Recognition of a DUF3219 family protein by a helical minibinder

A surface that mixes aromatic rings with hydroxyl groups poses a double problem: a binder must cover the nonpolar parts while supplying partners for the polar groups it shields from water. The target here, a DUF3219 family protein from Bacillaceae, presents such a surface across a helix and neighboring strands and loops.

The target sequence is: MKIRINGHVFEGKKVEILEADDKKQVAFSFDVTSETYHDVTALLYKNDFQVDIPDASLSFQATILAYSTSTTNLYEKGNTSEFYVKLGEK

The starting binder, a 90-residue miniprotein, is: GVEELKKELRKLVIEKVKGGGDLDEAIEEVVRLVERIKGAYSSPEDGRESVLEVFDAAFKELKSSGVLNDPKKLFFFNSIEGSVLKVLLQ

Structure prediction before any mutation:
């Protein structure tokens, strides 16, 4: 499922779309490589996102509710690691 | 002031990545300086943006000089930055 965050497109896996207290939440995982890690980290530093999910007809502004990743598997070129992120509507 | 701390952070990150020493010690030193920069701002968002500017500049310098062509150096950089992101999002 494609998830756009500040114009950057991610191929989301295990996508969960929820609503709590009339606010939208989306949780998903995506793959990163050692070569793309900085670009993803630089985006996450903002912690202020416009989220668009075309397949679900959703558009909302969000911050990070939960975040998990590791560089352990990224010691070699071409290896991947999984980023997990949960975004909550502002 | 804060601009001097940012220059120190950039230099420290670049030196630690090039040197390839103890990763945990490098993270500890970098986090201490990040906390000083963060403390110069009343807004957490401004602190995160200021630190991001430093890491983005360090990444560009290390990449353009070819340092990050070495998978071990790229791993080192990504590990430092990932640890800093965790600190900034708490």
């Amino acid at each position: 499922m494609k998830i756009r965050i500040n114009g950057h497109v991610f191929e989301g896996k295990k996508v969960e779309i929820l609503e709590a207290d009339d606010k939208k939440q989306v949780a998903f995982s995506f793959d990163v490589t050692s070569e793309t890690y900085h670009d993803v980290t630089a985006l996450l530093y903002k912690n202020d996102f416009q989220v668009d999910i075309p397949d679900a007809s959703l558009s909302f502004q969000a911050t990070i509710l939960a975040y998990s990743t590791s560089t352990t598997n990224l010691y070699e070129k071409g290896n991947t690691s999984e980023f997990y992120v949960k975004l909550g509507e502002k | 002031g804060v601009e001097e701390l940012k220059k120190e952070l950039r230099k420290l990150v670049i030196e630690k990545v090039k040197g390839g020493g103890d990763l945990d010690e490098a993270i500890e030193e970098v986090v201490r300086l990040v906390e000083r920069i963060k403390g110069a701002y009343s807004s957490p968002e401004d602190g995160r943006e200021s630190v991001l500017e430093v890491f983005d500049a360090a990444f560009k310098e290390l990449k353009s000089s070819g340092v990050l062509n070495d998978p071990k150096k790229l791993f080192f950089f990504n590990s430092i930055e990932g640890s800093v992101l965790k600190v900034l999002l708490q």

Binder helix 4 makes most of the initial contacts, reaching target residues that include H38, Y45 and Y67, and helix 3 supplies the rest. All structures and binding outcomes here come from computation rather than experiment. Each mutant is compared with its parent, the best design up to that point.

The first mutant is D56E/L85V. In the parent, D56 on helix 3 hydrogen-bonds to target H38, and L85 on helix 4 rests against target T41, L44, Y45 and Y67. As a result of the pair, predicted affinity is neither gained nor lost, and the parent stays. E56 keeps the hydrogen bond, while the shorter V85 no longer reaches L44. Opposing effects could be hidden in this result.

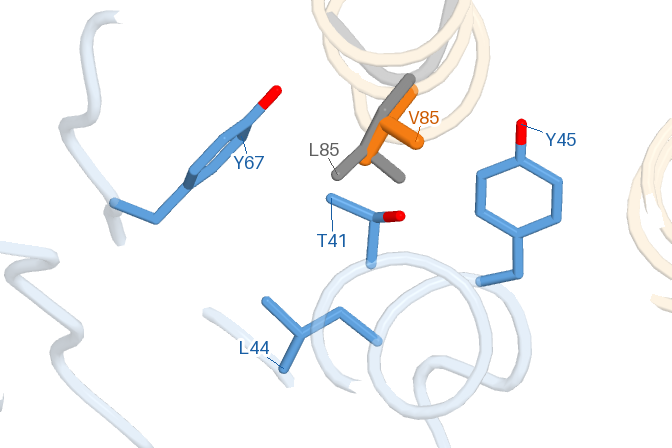
L85V beside target T41, L44, Y45 and Y67, with the old side chain gray, the new one orange and target residues blue. Each close-up shows one of several predicted models, with close polar atoms joined by dashes; the text follows the consensus of the predictions, so the two can differ.

E81Q removes the charge from a helix 4 residue that hydrogen-bonds to target H38 and lies against H38, T41 and Y45. It is expected to weaken binding and is dropped. Q81 retains those contacts and even adds hydrogen bonds to T41 and Y45, the latter involving backbone. A carboxylate may be a better partner for the histidine than a neutral amide.

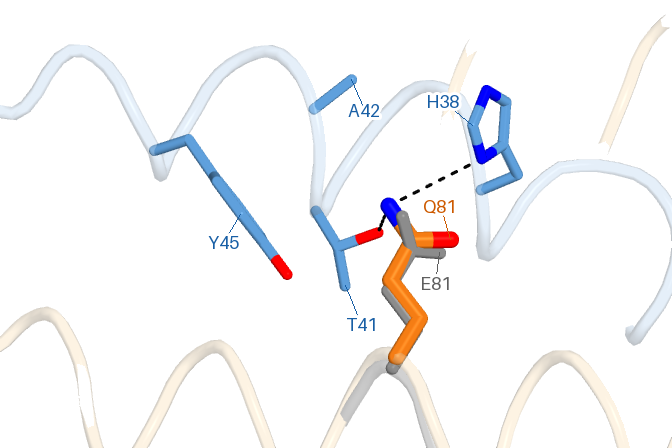
E81Q with target H38, T41, A42 and Y45.

L89, near the end of helix 4, touches target N47, I64 and Y67. If the binder is given L89I, it is predicted to bind the target worse, so leucine remains. Isoleucine meets the same residues, but branching next to the backbone may give it a poorer fit.

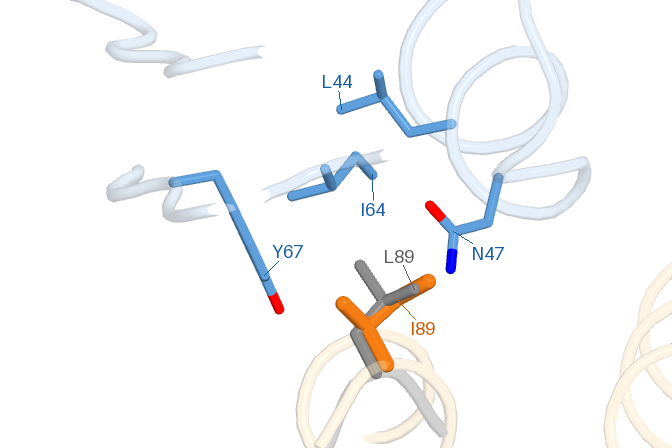
L89I with target L44, N47, I64 and Y67.

E81D shortens the acid that meets target H38, T41 and Y45 by a methylene group. The mutation boosts predicted affinity, and this mutant becomes the parent. D81 hydrogen-bonds to H38, T41 and Y45 and stops packing against Y45. The shorter side chain probably holds its charge at a better distance from these polar groups.

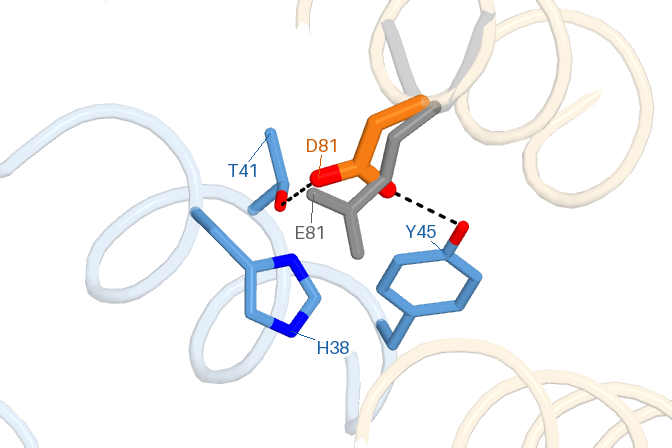
E81D with target H38, T41 and Y45.

L89W puts an indole ring in place of the leucine beside target N47, I64 and Y67. As a result, much predicted affinity is lost, and the substitution is discarded. W89 adds contact with K46 and a hydrogen bond to the L44 backbone, but binder E49 loses a salt bridge to target K46. The bulky ring may disturb this edge of the interface.

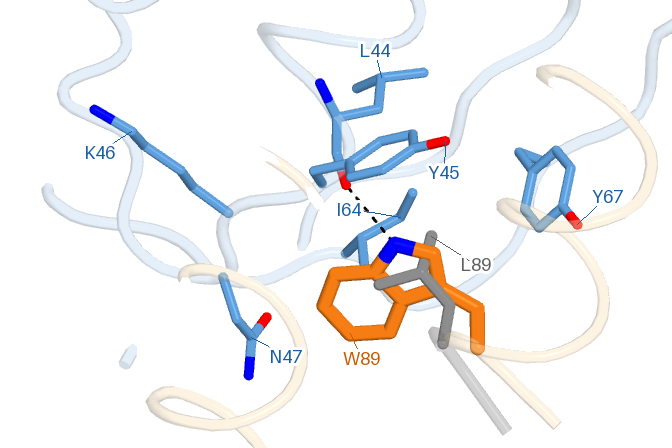
L89W with target L44, Y45, K46, N47, I64 and Y67.

L85V now appears alone, shortening the leucine among target T41, L44, Y45 and Y67. It is expected to weaken binding, and the parent is retained. Valine touches the same residues but may fill the space less completely. The earlier neutral result came with glutamates at binder positions 56 and 81, so the cost may depend on context.

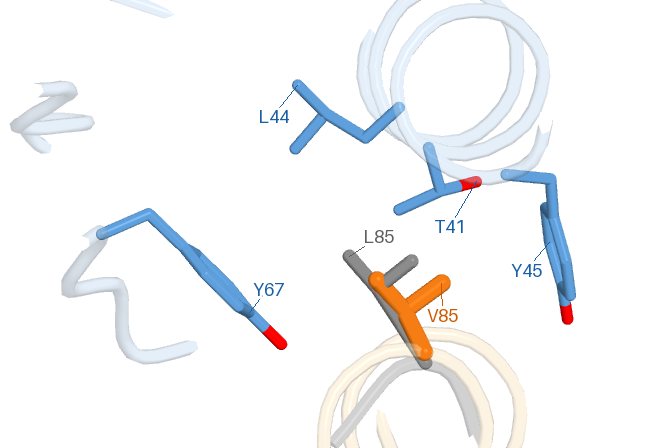
L85V with target T41, L44, Y45 and Y67.

Binder F75, on helix 4, lies against target T71, T72 and Y75. Given F75D, the binder is predicted to bind the target better, and the substitution is carried forward. D75 hydrogen-bonds to target S34 and touches target L74. Elsewhere, binder R48 and V51 gain contact with Y45 and binder K72 with target Y75, while the D81–Y45 and K86–Y67 hydrogen bonds disappear. A small acceptor apparently suits the serine, though a shift in the binder's seating may also contribute.

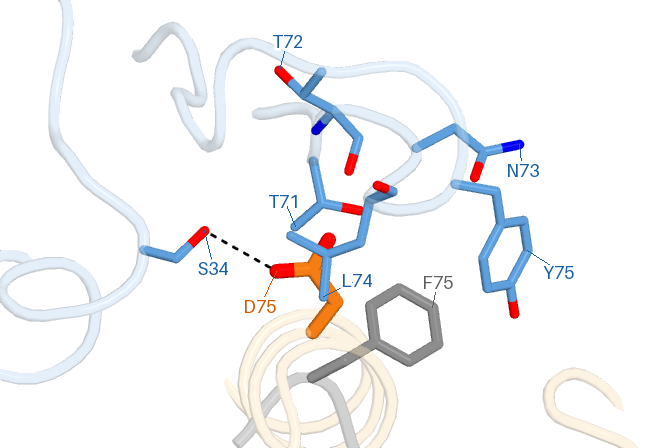
F75D with target S34, T71, T72, N73, L74 and Y75.

D81E restores the longer acid where aspartate hydrogen-bonds to target H38 and T41. The mutation severely compromises predicted affinity and is rejected. E81 keeps those bonds and also reaches Y45, but binder V51 loses Y45 and binder L74 loses target E35. The extra length may push neighboring parts of the interface apart.

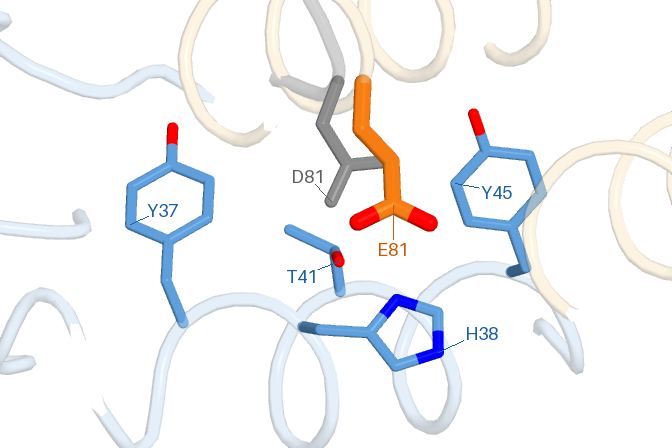
D81E with target Y37, H38, T41 and Y45.

V51I enlarges a helix 3 residue that touches target Y45. Predicted affinity is neither gained nor lost as a result, and valine stays. Isoleucine meets the same ring, so its additional carbon seems to find little to cover.

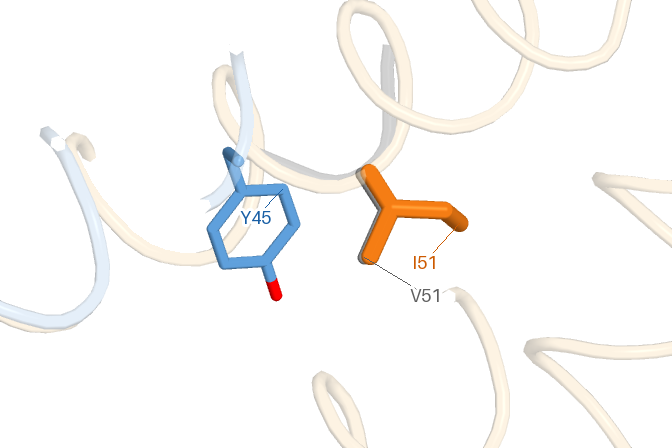
V51I beside target Y45.

N78V replaces a helix 4 asparagine that hydrogen-bonds to the backbone of target S34 and rests on Y37. It is expected to weaken binding greatly and is not kept. Valine touches Y37 and T71, but its side chain cannot hydrogen-bond, which probably leaves the S34 backbone unsatisfied. Although D81 regains its bond to Y45, binder R48, K72 and L74 all lose contacts.

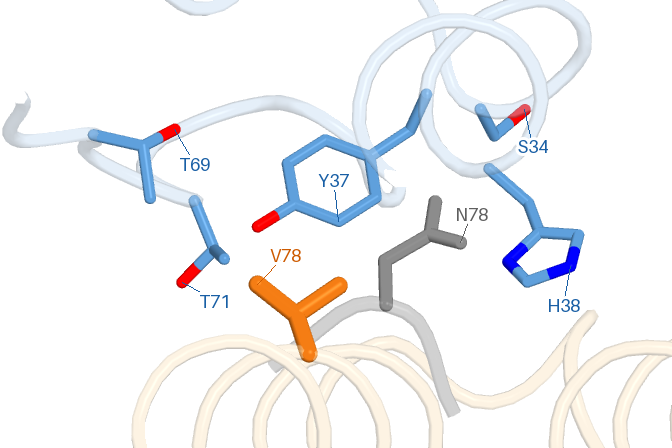
N78V with target S34, Y37, H38, T69 and T71.

L88, late in helix 4, leans on target Y45. If the binder is given L88A, it is predicted to bind better, and this mutant becomes the parent. Alanine still touches Y45, while binder R48 comes away from that ring and binder K72 from target Y75. The contacts do not explain the gain, though a smaller side chain may relieve crowding around Y45.

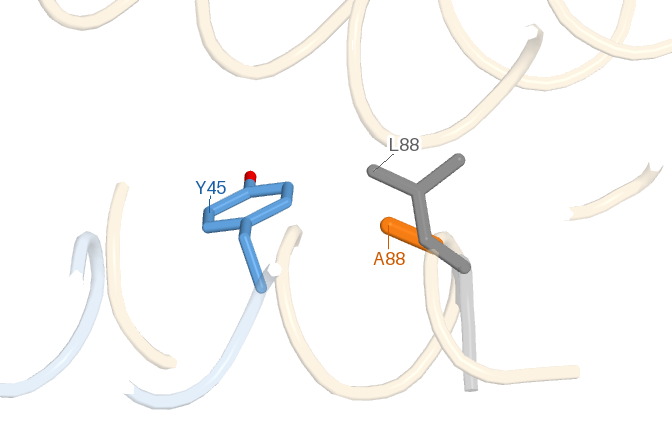
L88A beside target Y45.

E4D shortens an acid on helix 1 that has no persistent contact with the target. The mutation spares predicted affinity, and the parent is unchanged. D4 makes no lasting contact either, consistent with a position outside the interface.

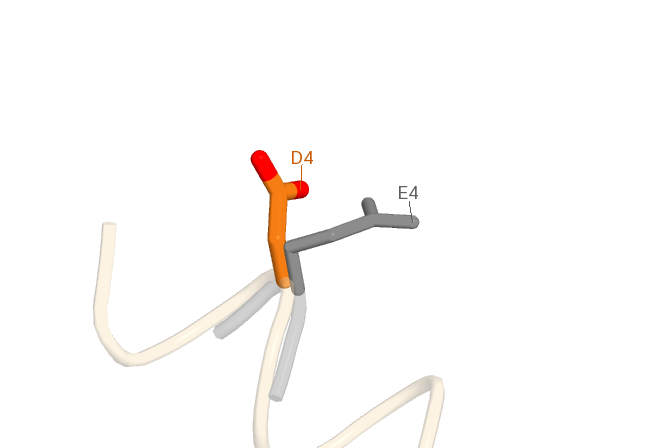
E4D, with no target residue near enough to be drawn.

K73Y/S79E alters two helix 4 residues: K73 has no stable target contact, and S79 touches target T71. As a result of the pair, predicted affinity is gained, and both are carried forward. Y73 remains off the target, whereas E79 hydrogen-bonds to T71 and lies against target L74. Binder P71 now meets target K77, binder F76 meets target Y75, and D75 hydrogen-bonds to target N79. Closer engagement of this loop plausibly explains the gain, but neither substitution can be credited alone.

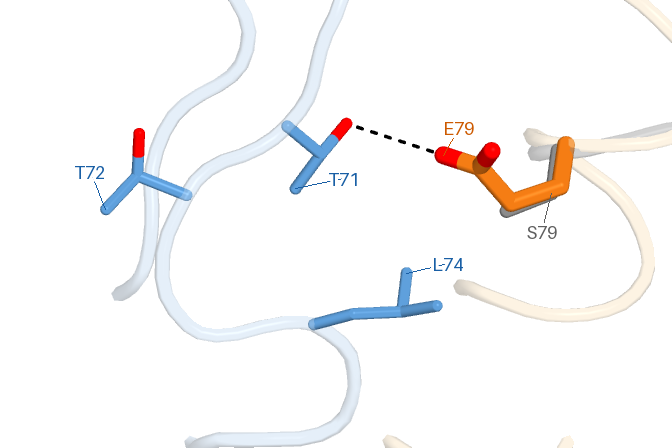
S79E with target T71, T72 and L74.

L52K/L74F changes binder L52, on helix 3 against target A42 and Y45, and binder L74, on helix 4 against target S34 and E35. The pair is expected to leave binding as is and is not adopted. Both new residues keep the old partners, and the hydrocarbon stem of lysine may stand in for leucine.

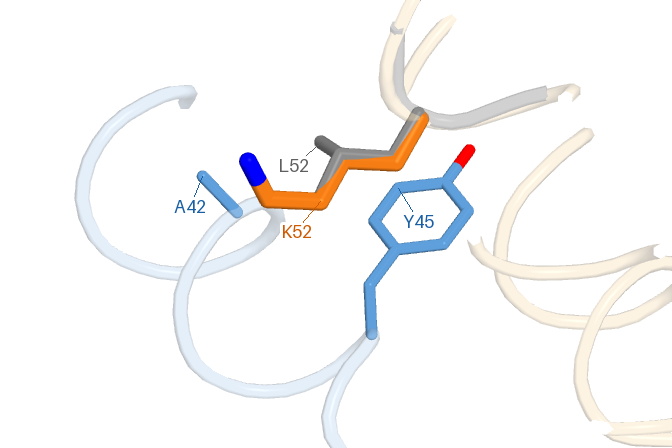
L52K with target A42 and Y45.

L52A trims the same leucine over target A42 and Y45 to a methyl group. Given this substitution, the binder is predicted to bind no differently, so the parent stands. A52 touches only Y45, and D81 stops packing against H38. Bulk at position 52 appears to matter little.

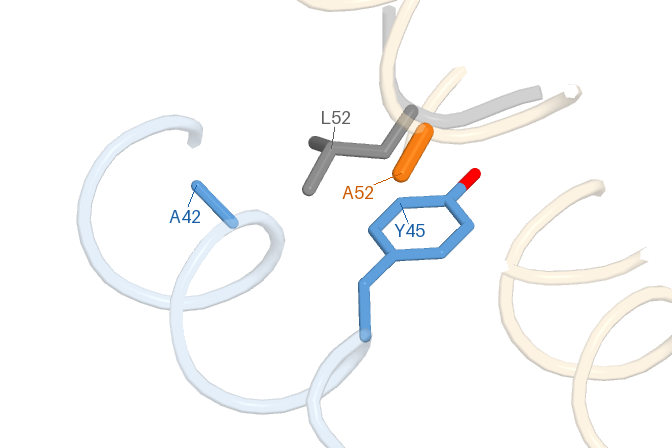
L52A with target A42 and Y45.

N78D/G82S acts on the middle of helix 4. N78 hydrogen-bonds to the target S34 backbone and both bonds to and rests on Y37, while G82 makes a backbone hydrogen bond with target Y67. The double mutation sharply compromises predicted affinity and is discarded. D78 still touches Y37 but loses its hydrogen bonds. S82 bonds to Y37 as well as Y67, and binder P71, L74 and D75 lose contacts nearer the start of the helix. Aspartate cannot donate a hydrogen bond as the amide can, and serine may crowd a close approach, so either could be responsible.

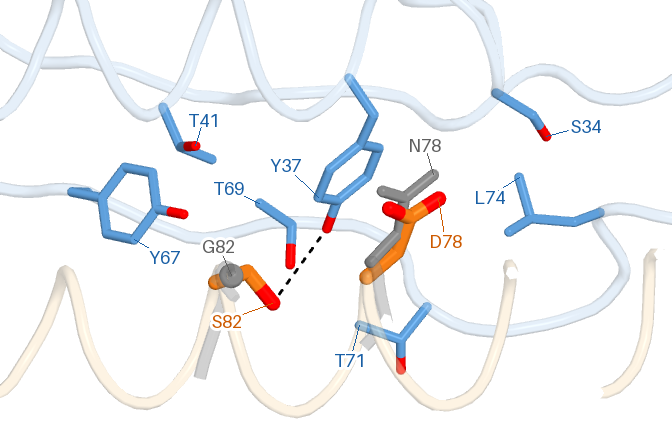
N78D/G82S with target S34, Y37, T41, Y67, T69, T71 and L74.

D81E returns in the current parent, whose aspartate still hydrogen-bonds to target H38 and T41. As a result, predicted affinity is lost, and D81 stays. Glutamate keeps the same partners, but binder F77 comes off H38, again suggesting that the longer acid is accommodated at its neighbors' expense.

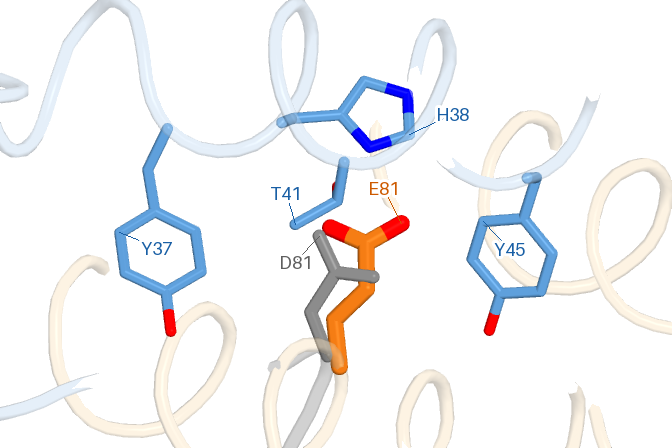
D81E with target Y37, H38, T41 and Y45.

L23N/L89I changes L23 on helix 2, which only grazes target L74 and Y75, and L89, beside target N47, I64 and Y67. The pair is expected to weaken binding and is dropped. N23 has no lasting contact, and I89 loses N47. Binder R48 gains a hydrogen bond to the K46 backbone, but binder D75, F76 and N78 each give up an interaction. The result agrees with L89I alone, although L23N may share the cost.

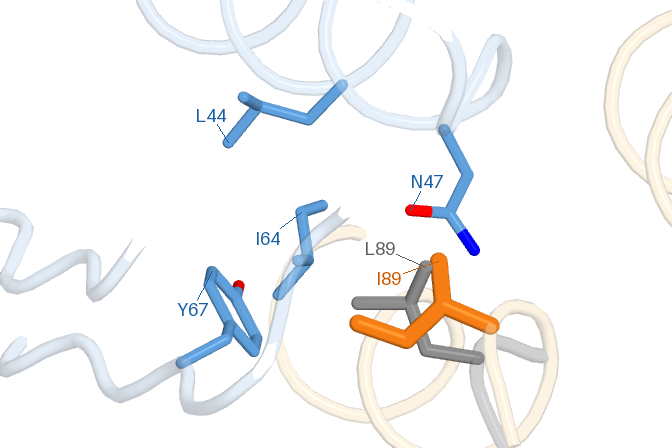
L89I with target L44, N47, I64 and Y67.

K72, early in helix 4, just brushes target Y75. If the binder is given K72A, it is predicted to bind no differently, and the parent is kept. Alanine makes similarly faint contact, suggesting that the lysine contributes little.

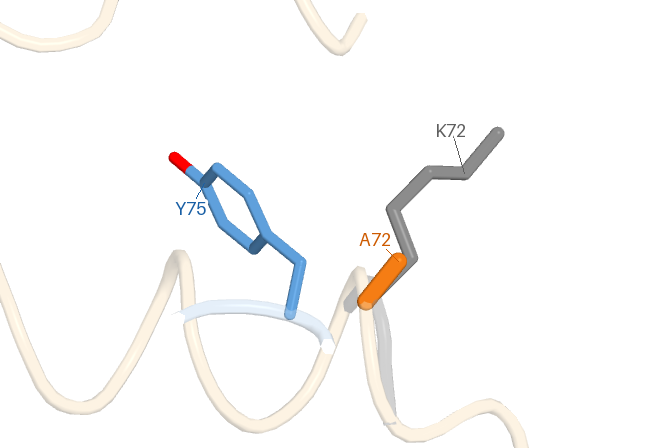
K72A beside target Y75.

The best design carries K73Y/F75D/S79E/E81D/L88A. It is predicted to bind far better than the starting binder, and its interface is modelled with confidence.

Its sequence is: GVEELKKELRKLVIEKVKGGGDLDEAIEEVVRLVERIKGAYSSPEDGRESVLEVFDAAFKELKSSGVLNDPKYLDFFNEIDGSVLKVALQ

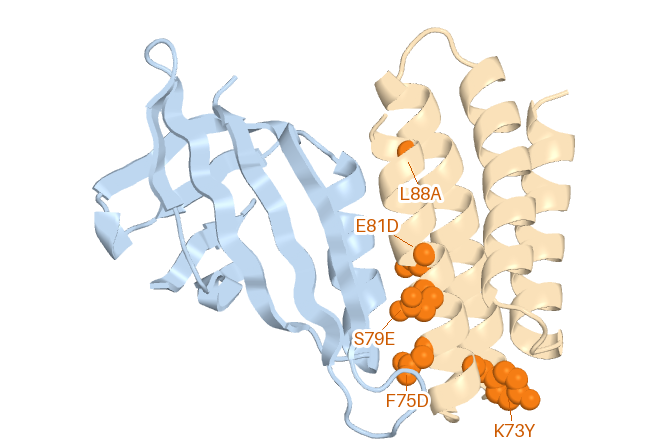
The final complex, with the target pale blue, the binder pale orange and side chains that differ from the start as orange spheres.

The predictions favor a binder whose helix 4 offers this target precisely sized polar groups followed by aliphatic ones. Position 81 wants a short acid for target H38 and T41, with aspartate preferred to glutamate and glutamate to glutamine. Position 78 favors asparagine, whose amide can pair with the target S34 backbone, and position 75 favors aspartate over phenylalanine beside S34 and the nearby loop. Glutamate at 79, facing target T71, is supported only together with Y73, and glycine at 82 is the cautious choice, having been replaced only alongside N78D.

Toward the end of the helix, the predictions favor leucine at 85, among target T41, L44, Y45 and Y67, leucine at 89, against N47, I64 and Y67, and a small alanine at 88 beside Y45. Binder positions 4, 51, 52 and 72 tolerate the changes tried. The features to avoid are extra length or loss of charge at 81, loss of the amide at 78, β-branching at 85 or 89, and a large ring at 89. On this surface, the fit of a side chain appears to matter more than how many neighbors it touches.